Engineer: A methionine on a target helix sits among several binder side chains at this site. The target is N-glycosidase R617 from Acanthamoeba polyphaga mimivirus, and the binder is a nanobody.

Target: METDKYVFFHGANKNQAGVHIFSQWFPVNFKEYLNGEEFAEYVSAEQYMMAHKALLFGDMFHFKKIMECSKQCKIKYLGRRVRNFNPTIWDKHKFDIVTEGNRLKFSQNPDLMKRLLETGNKTIVEASPSDKIWGIGLTAQQAVNIPENKWPGKNLLGKVLMKIREENQQ

Starting nanobody: EVKLVESGGGLVQPGGSLRLSCAASGFSISGYSLGWYRQTPGKQRDLVADINTGYNSNYGDSVKGRFTISRDNTKNTVYLQMNSLKPEDTAVYYCAALRYTTRLTIYWGQGTQVTVSS

Here is the predicted structure of the unmutated complex.
């Protein structure tokens, strides 16, 4: 759903507006380099996020399992099982991790970058009724009837996407 | 210069034991998670064991109960005690050190050959 002010998206299923590409679960390939050498290739922003969660906590076995998997629900499941998880440390790093994963996704896929830039200056919103961290905790239909400052979720993924959009304007 | 140098490899009979050492120089291992990998020709490196900064360790299924990873931060060294060795354990063994602060850092050793043959 797109209004004069907002671009609402939820899920990776194809839709008319092409906003399904903003989902962490959207299937897309992109590469990560460390010191000029290819370190890894990812199949989604979700895989990047979960792989870097495992690396953050030094869990080499879950990193391996995450990189061997291409199913997004299993990748999410493996990320929930990362050993020695500390939510305070994760909270400090998660925004930057998700931002870098999406930066790689969009910079390496020009058709996706074009769609992101076409959102102009509209607020990008993950309208997930079940996610108050990365989404707003509401459907798009619920959100349009409520002032933005009353939305229960932080919309961190929307903020990541708008940050990347801004980095690539001009 | 940062280095990881493996030693202790060699030829051993099935059922035998070896202890691998990986000595670090140019950095302190105390802030790093450490791992042992192995590689056979034509295959990808396989994770054998890891140990984090809190001394929590894990093992691949094929080595669990036979191999023990340990770290001595004062000697800047990580070890792999390999018992009940089998021909399928034959590989080049690599140590790795991993640290995540604001960015990911990974160091690899050069490898040491372990051959299990009757």
């Amino acid at each position: 759903m797109e209004t004069d002010k907002y671009v609402f998206f939820h899920g990776a299923n194809k839709n008319q507006a092409g906003v399904h590409i903003f989902s962490q679960w959207f299937p897309v390939n992109f590469k990560e380099y460390l010191n000029g050498e290819e370190f890894a290739e990812y199949v989604s922003a979700e895989q990047y996020m979960m792989a870097h969660k495992a690396l953050l906590f030094g869990d080499m076995f879950h990193f391996k399992k995450i990189m061997e998997c291409s199913k997004q629900c299993k990748i999410k499941y493996l990320g929930r099982r990362v050993r020695n998880f500390n939510p305070t440390i994760w909270d400090k790093h998660k925004f930057d991790i998700v931002t870098e994963g999406n930066r790689l996704k969009f910079s390496q896929n020009p058709d996706l970058m074009k769609r992101l830039l076409e959102t102009g200056n509209k607020t990008i919103v993950e309208a997930s009724p079940s996610d108050k961290i990365w989404g707003i905790g509401l459907t798009a239909q619920q959100a349009v009837n409520i002032p933005e400052n009353k939305w229960p979720g932080k919309n961190l993924l929307g903020k990541v996407l708008m940050k990347i959009r801004e980095e690539n304007q001009q | 210069e940062v280095k990881l140098v493996e030693s202790g490899g060699g030829l051993v009979q099935p059922g035998g034991s070896l202890r691998l050492s990986c000595a670090a120089s140019g950095f302190s291992i105390s802030g790093y998670s450490l791992g042992w990998y192995r590689q056979t020709p034509g295959k990808q490196r396989d994770l054998v064991a890891d140990i984090n900064t809190g001394y929590n360790s894990n093992y691949g299924d094929s080595v669990k109960g036979r191999f023990t990873i340990s770290r001595d931060n004062t000697k800047n060294t990580v070890y792999l005690q390999m018992n009940s060795l089998k021909p399928e354990d034959t590989a080049v063994y690599y140590c790795a050190a991993l640290r995540y602060t604001t960015r990911l850092t990974i160091y690899w050793g050069q490898g040491t050959q372990v051959t299990v043959s009757s």

How do they meet?

Analyst: That methionine, Met60, lies against the binder's Tyr37, Leu47, Asp50 and Leu98. CDR2 reaches the target's Phe61 and Arg83, while CDR3 covers a hydrophobic patch around its Leu55. Numbering is sequential along each chain rather than by an antibody scheme. All structures and outcomes here are computed, not measured.

Engineer: Would you expect T101Q with L104Y, both in CDR3, to help the binder engage?

Analyst: No, they should hinder engagement severely. Originally, the backbone of binder Thr101 hydrogen-bonds to target His93, and binder Leu104 nestles against target Leu34, Phe39 and Leu55. The variant has no reliable predicted placement. Tyrosine may be too bulky there, but either mutation could be responsible.

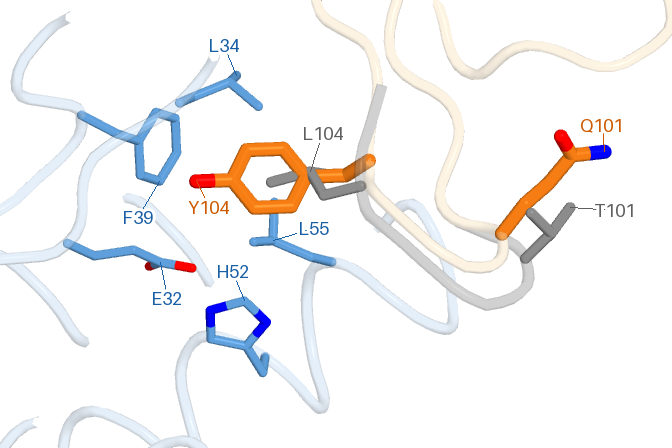
L104Y and T101Q, with old side chains gray, new ones orange, and target residues including Leu34, Phe39 and Leu55 blue. Each close-up shows one of several predicted models, with close polar atoms joined by dashes; the text follows the consensus of the predictions, so the two can differ.

Engineer: How does N56T, in CDR2, alter recognition?

Analyst: Predicted recognition is essentially unchanged. Both small polar side chains only graze target Asn84, so there is probably little to lose. The starting design remains the current lead.

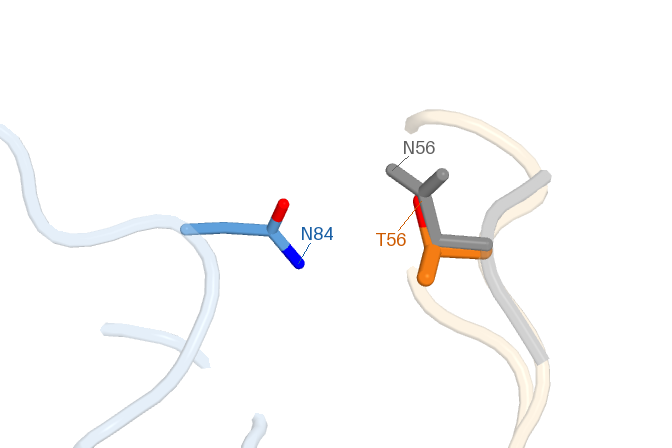
N56T beside target Asn84.

Engineer: Is binding diminished with D50M and N58W, also in CDR2?

Analyst: Yes, predicted binding is greatly diminished. Binder Asp50 forms a salt bridge with target Arg83 and a hydrogen bond to the Met60 backbone, while binder Asn58 hydrogen-bonds to that same arginine. The variant cannot be placed with confidence, plausibly because larger hydrophobic side chains cannot sustain this polar network.

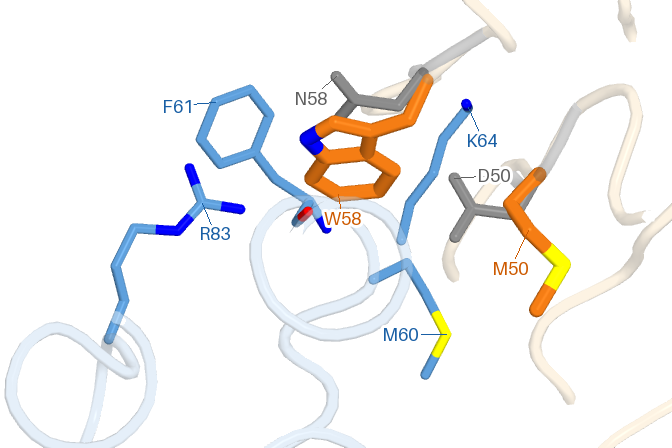
D50M and N58W near target Met60, Phe61 and Arg83, with the old binder overlaid on the new pose.

Engineer: Should I106L, in CDR3, help engagement?

Analyst: No, modelled engagement seems unaffected. Either isomer rests against target Phe39. Elsewhere, binder Asn56 gains a hydrogen bond to target Arg83 and binder Asp50 loses its packing against target Phe61. The current lead stays.

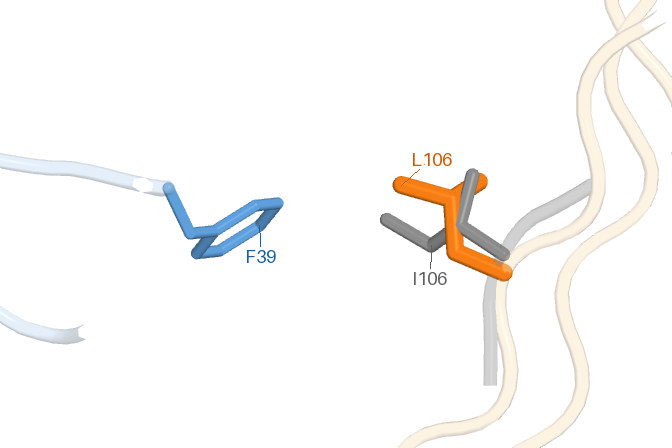
I106L beside target Phe39.

Engineer: What do D50Q and L104W together do to recognition?

Analyst: Predicted recognition worsens sharply, and no dependable pose emerges. Glutamine removes the charge that pairs with target Arg83, and tryptophan may crowd the target's Leu34, Phe39 and Leu55. This step cannot separate those effects.

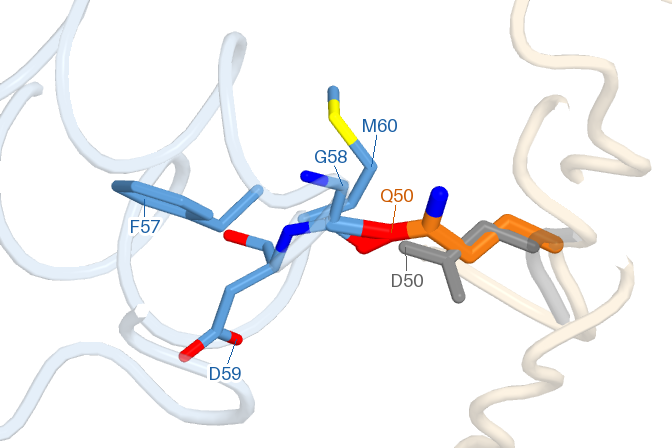
D50Q near target Gly58, Asp59 and Met60, with the old binder overlaid on the new pose.

Engineer: Is binding diminished with Y100M, in CDR3?

Analyst: Yes, it is predicted to weaken. Methionine keeps tyrosine's contacts with target Leu55 and Leu56 but loses the hydrogen bond and packing with target His52. Neighbouring binder Thr101 also loses its bond to target His93. Hydrophobicity alone seems insufficient here.

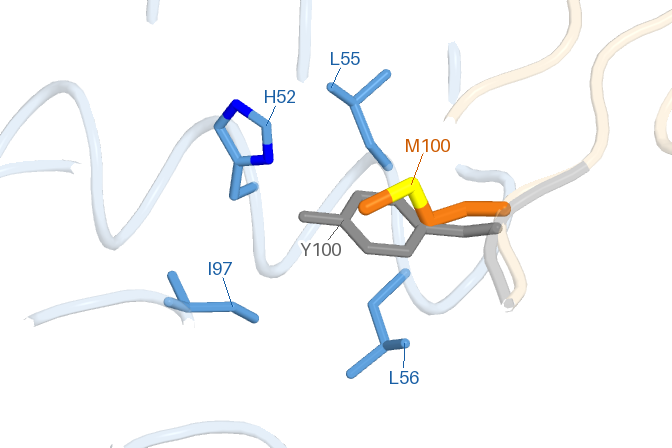
Y100M among target His52, Leu55, Leu56 and Ile97.

Engineer: Would you expect N52S in CDR2, combined with I106L, to help?

Analyst: Yes, the pair should help, and this variant becomes the current lead. The contacts do not explain why. Serine, like asparagine, only brushes target Asn84, while binder Leu106 sits loosely by target Leu34 and Phe39. I106L alone is neutral, so the gain may come from serine or from the combination.

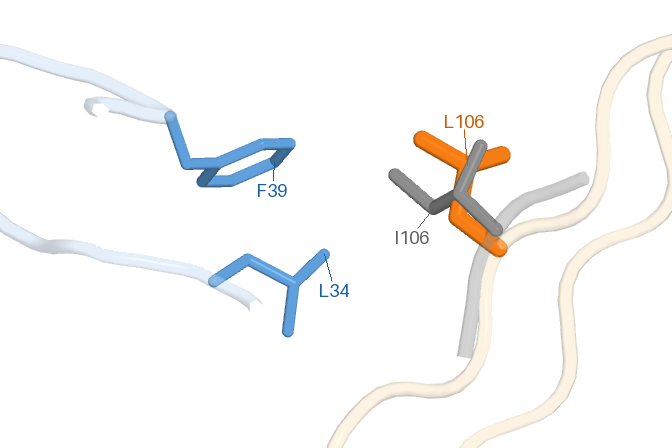
I106L near target Leu34 and Phe39.

Engineer: How does S33A, in CDR1, alter recognition?

Analyst: Predicted recognition improves slightly, and the mutation is carried forward. Both residues fit against target Gly58, where serine's hydroxyl appears dispensable. Binder Asp50 gains a hydrogen bond to the backbone of target Phe61, though binder Asn58 loses its packing against target Arg83.

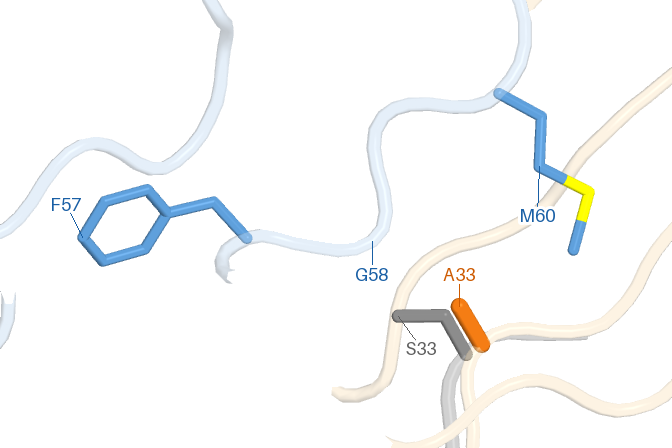
S33A near target Phe57, Gly58 and Met60.

Engineer: Does L106V diminish binding?

Analyst: Yes, computed binding is diminished. In the current lead, Leu106 reaches both Leu34 and Phe39 on the target. Valine retains only Leu34, suggesting it is too short to cover the aromatic ring.

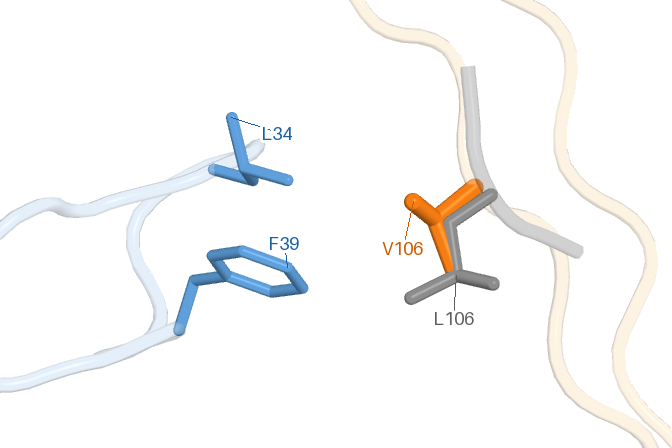
L106V near target Leu34 and Phe39.

Engineer: Would L106I help engagement?

Analyst: No, predicted engagement is about the same. Isoleucine gives up target Leu34 but holds Phe39, which suggests that the phenylalanine is the more valuable partner. Leucine stays.

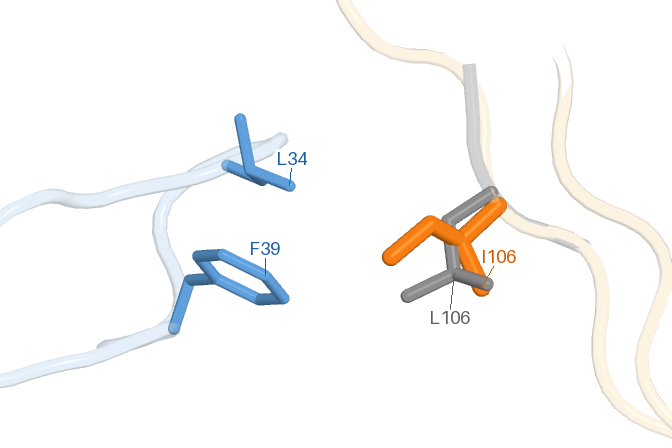
L106I near target Leu34 and Phe39.

Engineer: How does recognition respond to L98I, in CDR3?

Analyst: It worsens greatly in the prediction. Both isomers contact target Leu55 and Met60, and although binder Asp50 loses its packing against target Phe61, the contacts do not account for so large a drop. Isoleucine branches closer to the backbone, which may fit poorly here.

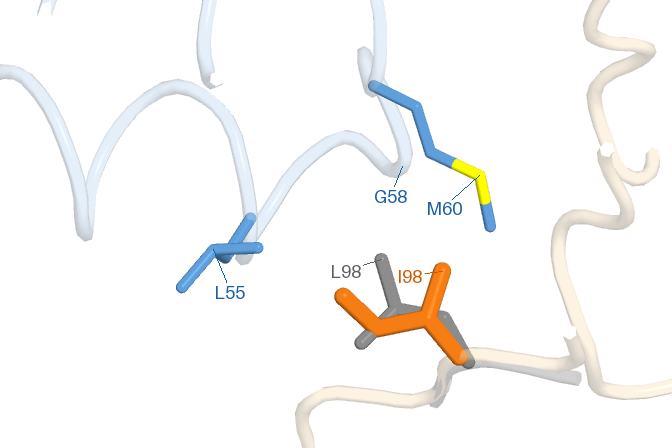
L98I among target Leu55, Gly58 and Met60.

Engineer: Is binding diminished with N56I in CDR2 and R99Q in CDR3?

Analyst: Yes, it is expected to fall steeply. The current lead's Asn56 hydrogen-bonds to target Asn84, which isoleucine's side chain cannot do. Neither residue at binder position 99 touches the target steadily, yet the bond to target His93 and some packing against target Phe61 disappear. An indirect effect on loop shape is possible, but neither mutation is isolated.

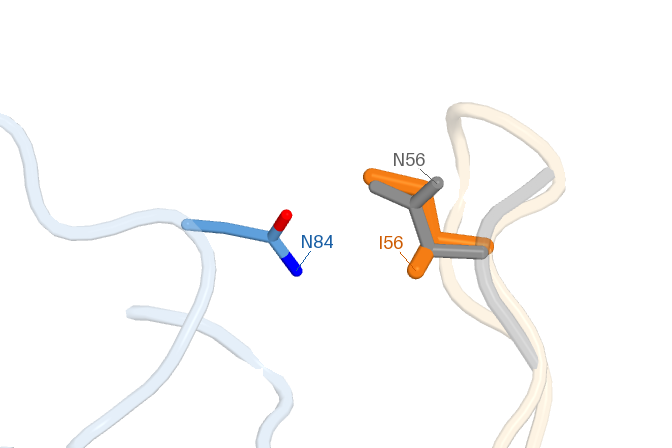
N56I beside target Asn84.

Engineer: Would you expect Y59V, in CDR2, to help?

Analyst: Yes, it should help, and it joins the current lead. Tyrosine and valine both merely skim target Phe61, so direct contact offers no explanation. The binder's framework Asp46 regains a salt bridge with target Lys64, but that also happens in variants that fare worse.

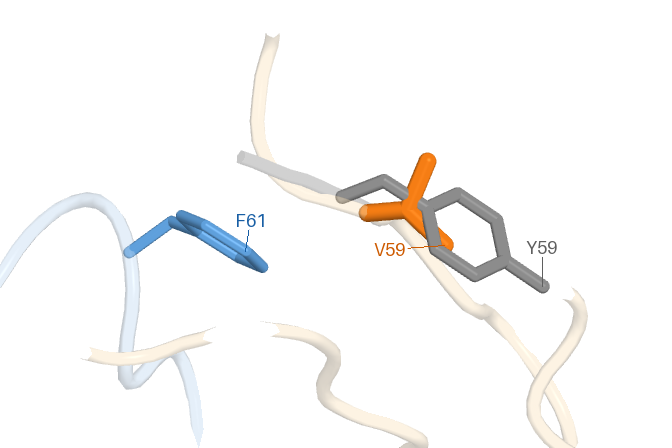
Y59V beside target Phe61.

Engineer: How does S52N alter recognition?

Analyst: Modelled recognition hardly changes, so serine stays. Asparagine turns a faint contact with target Asn84 into a hydrogen bond, and binder Asn56 gains one to target Arg83. Such bonds may only repay the cost of displacing water. Serine alone therefore does not seem to explain the earlier paired gain.

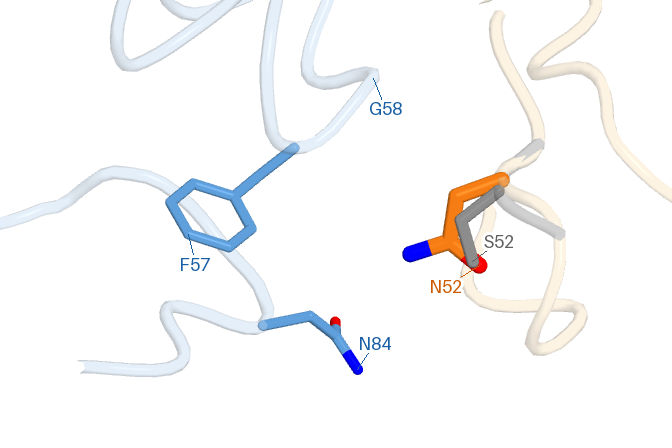
S52N near target Phe57, Gly58 and Asn84.

Engineer: Is binding diminished in the N58G variant?

Analyst: No, predicted binding is about the same, and the current lead stands. Binder Asn58 leans on target Phe61, whereas glycine scarcely reaches it or Arg83. That side chain apparently contributes little.

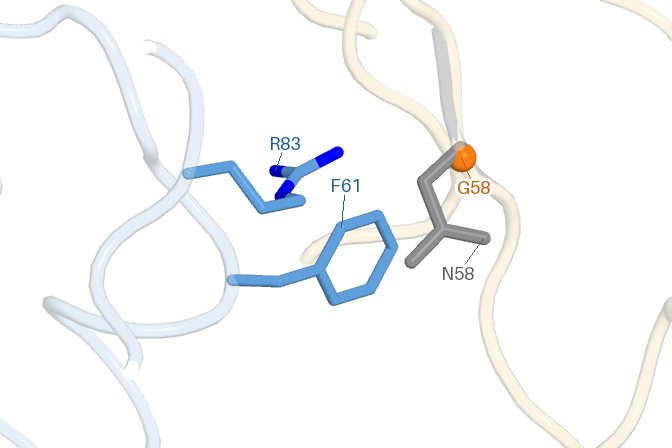
N58G near target Phe61 and Arg83.

Engineer: Should N56I with N58R help engagement?

Analyst: No, they should hinder it. Isoleucine again forfeits the hydrogen bond to target Asn84. Arginine forms a salt bridge with target Asp59 but brings positive charge beside target Arg83, whose bridge to binder Asp50 disappears. Binder Tyr37 also loses contact with target Met60. These costs plausibly outweigh the new pairing.

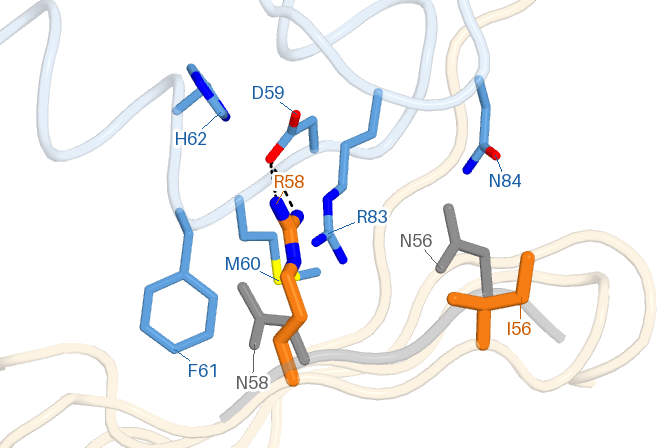
N58R and N56I near target Asp59, Phe61, Arg83 and Asn84.

Engineer: How does Y100N alter recognition?

Analyst: Predicted recognition worsens. Asparagine hydrogen-bonds to both the side chain and backbone of target His52 and still meets Leu55 and Leu56, but it loses tyrosine's packing against target His52 and Ile97. Taken with Y100M, this suggests that the position needs ring-sized bulk as well as a polar group.

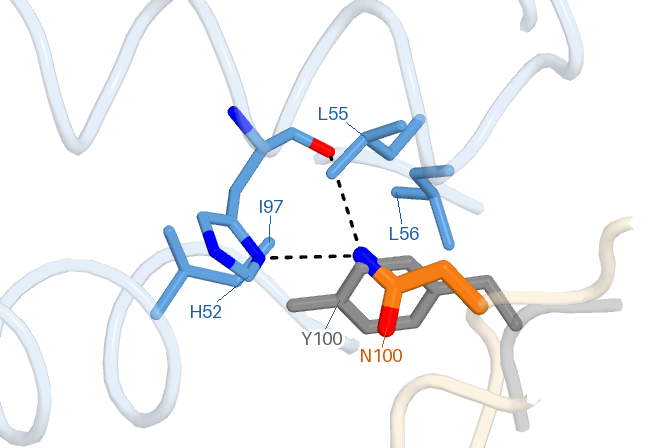
Y100N among target His52, Leu55, Leu56 and Ile97.

Engineer: Which design comes out best overall?

Analyst: The one carrying S33A, N52S, Y59V and I106L. Its predicted binding is far better than that of the starting design, and its interface is modelled with confidence.

Final nanobody: EVKLVESGGGLVQPGGSLRLSCAASGFSISGYALGWYRQTPGKQRDLVADISTGYNSNVGDSVKGRFTISRDNTKNTVYLQMNSLKPEDTAVYYCAALRYTTRLTLYWGQGTQVTVSS

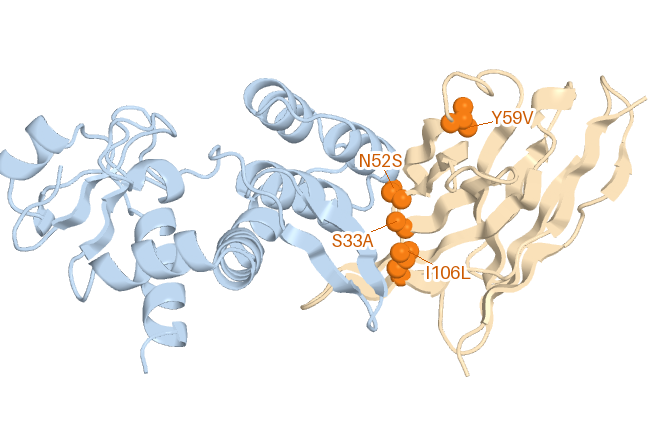
The final complex, with the target pale blue, the binder pale orange, and side chains that differ from the start as orange spheres.

Engineer: What does this target want from a binder?

Analyst: In the binder's CDR3, the predictions favor Tyr100 for packing and hydrogen bonding at target His52, Leu98 against target Leu55, and leucine or isoleucine at position 106 to reach target Phe39. They also favor keeping binder Leu104 on that hydrophobic patch, Asp50 paired with target Arg83, and a small polar residue at position 56, though the losses there come only from paired mutations. The binder's framework Tyr37 and Leu47 cover target Met60, but alternatives are untested.

Alanine is slightly preferred at binder position 33 and valine is preferred at 59, while 52 accepts serine or asparagine and 58 tolerates glycine. The predictions argue against isoleucine at 98, valine at 106 and losing the ring at 100. Less certainly, they disfavor large aromatics at 104, bulky or positive residues at 58, and removing the negative charge at 50.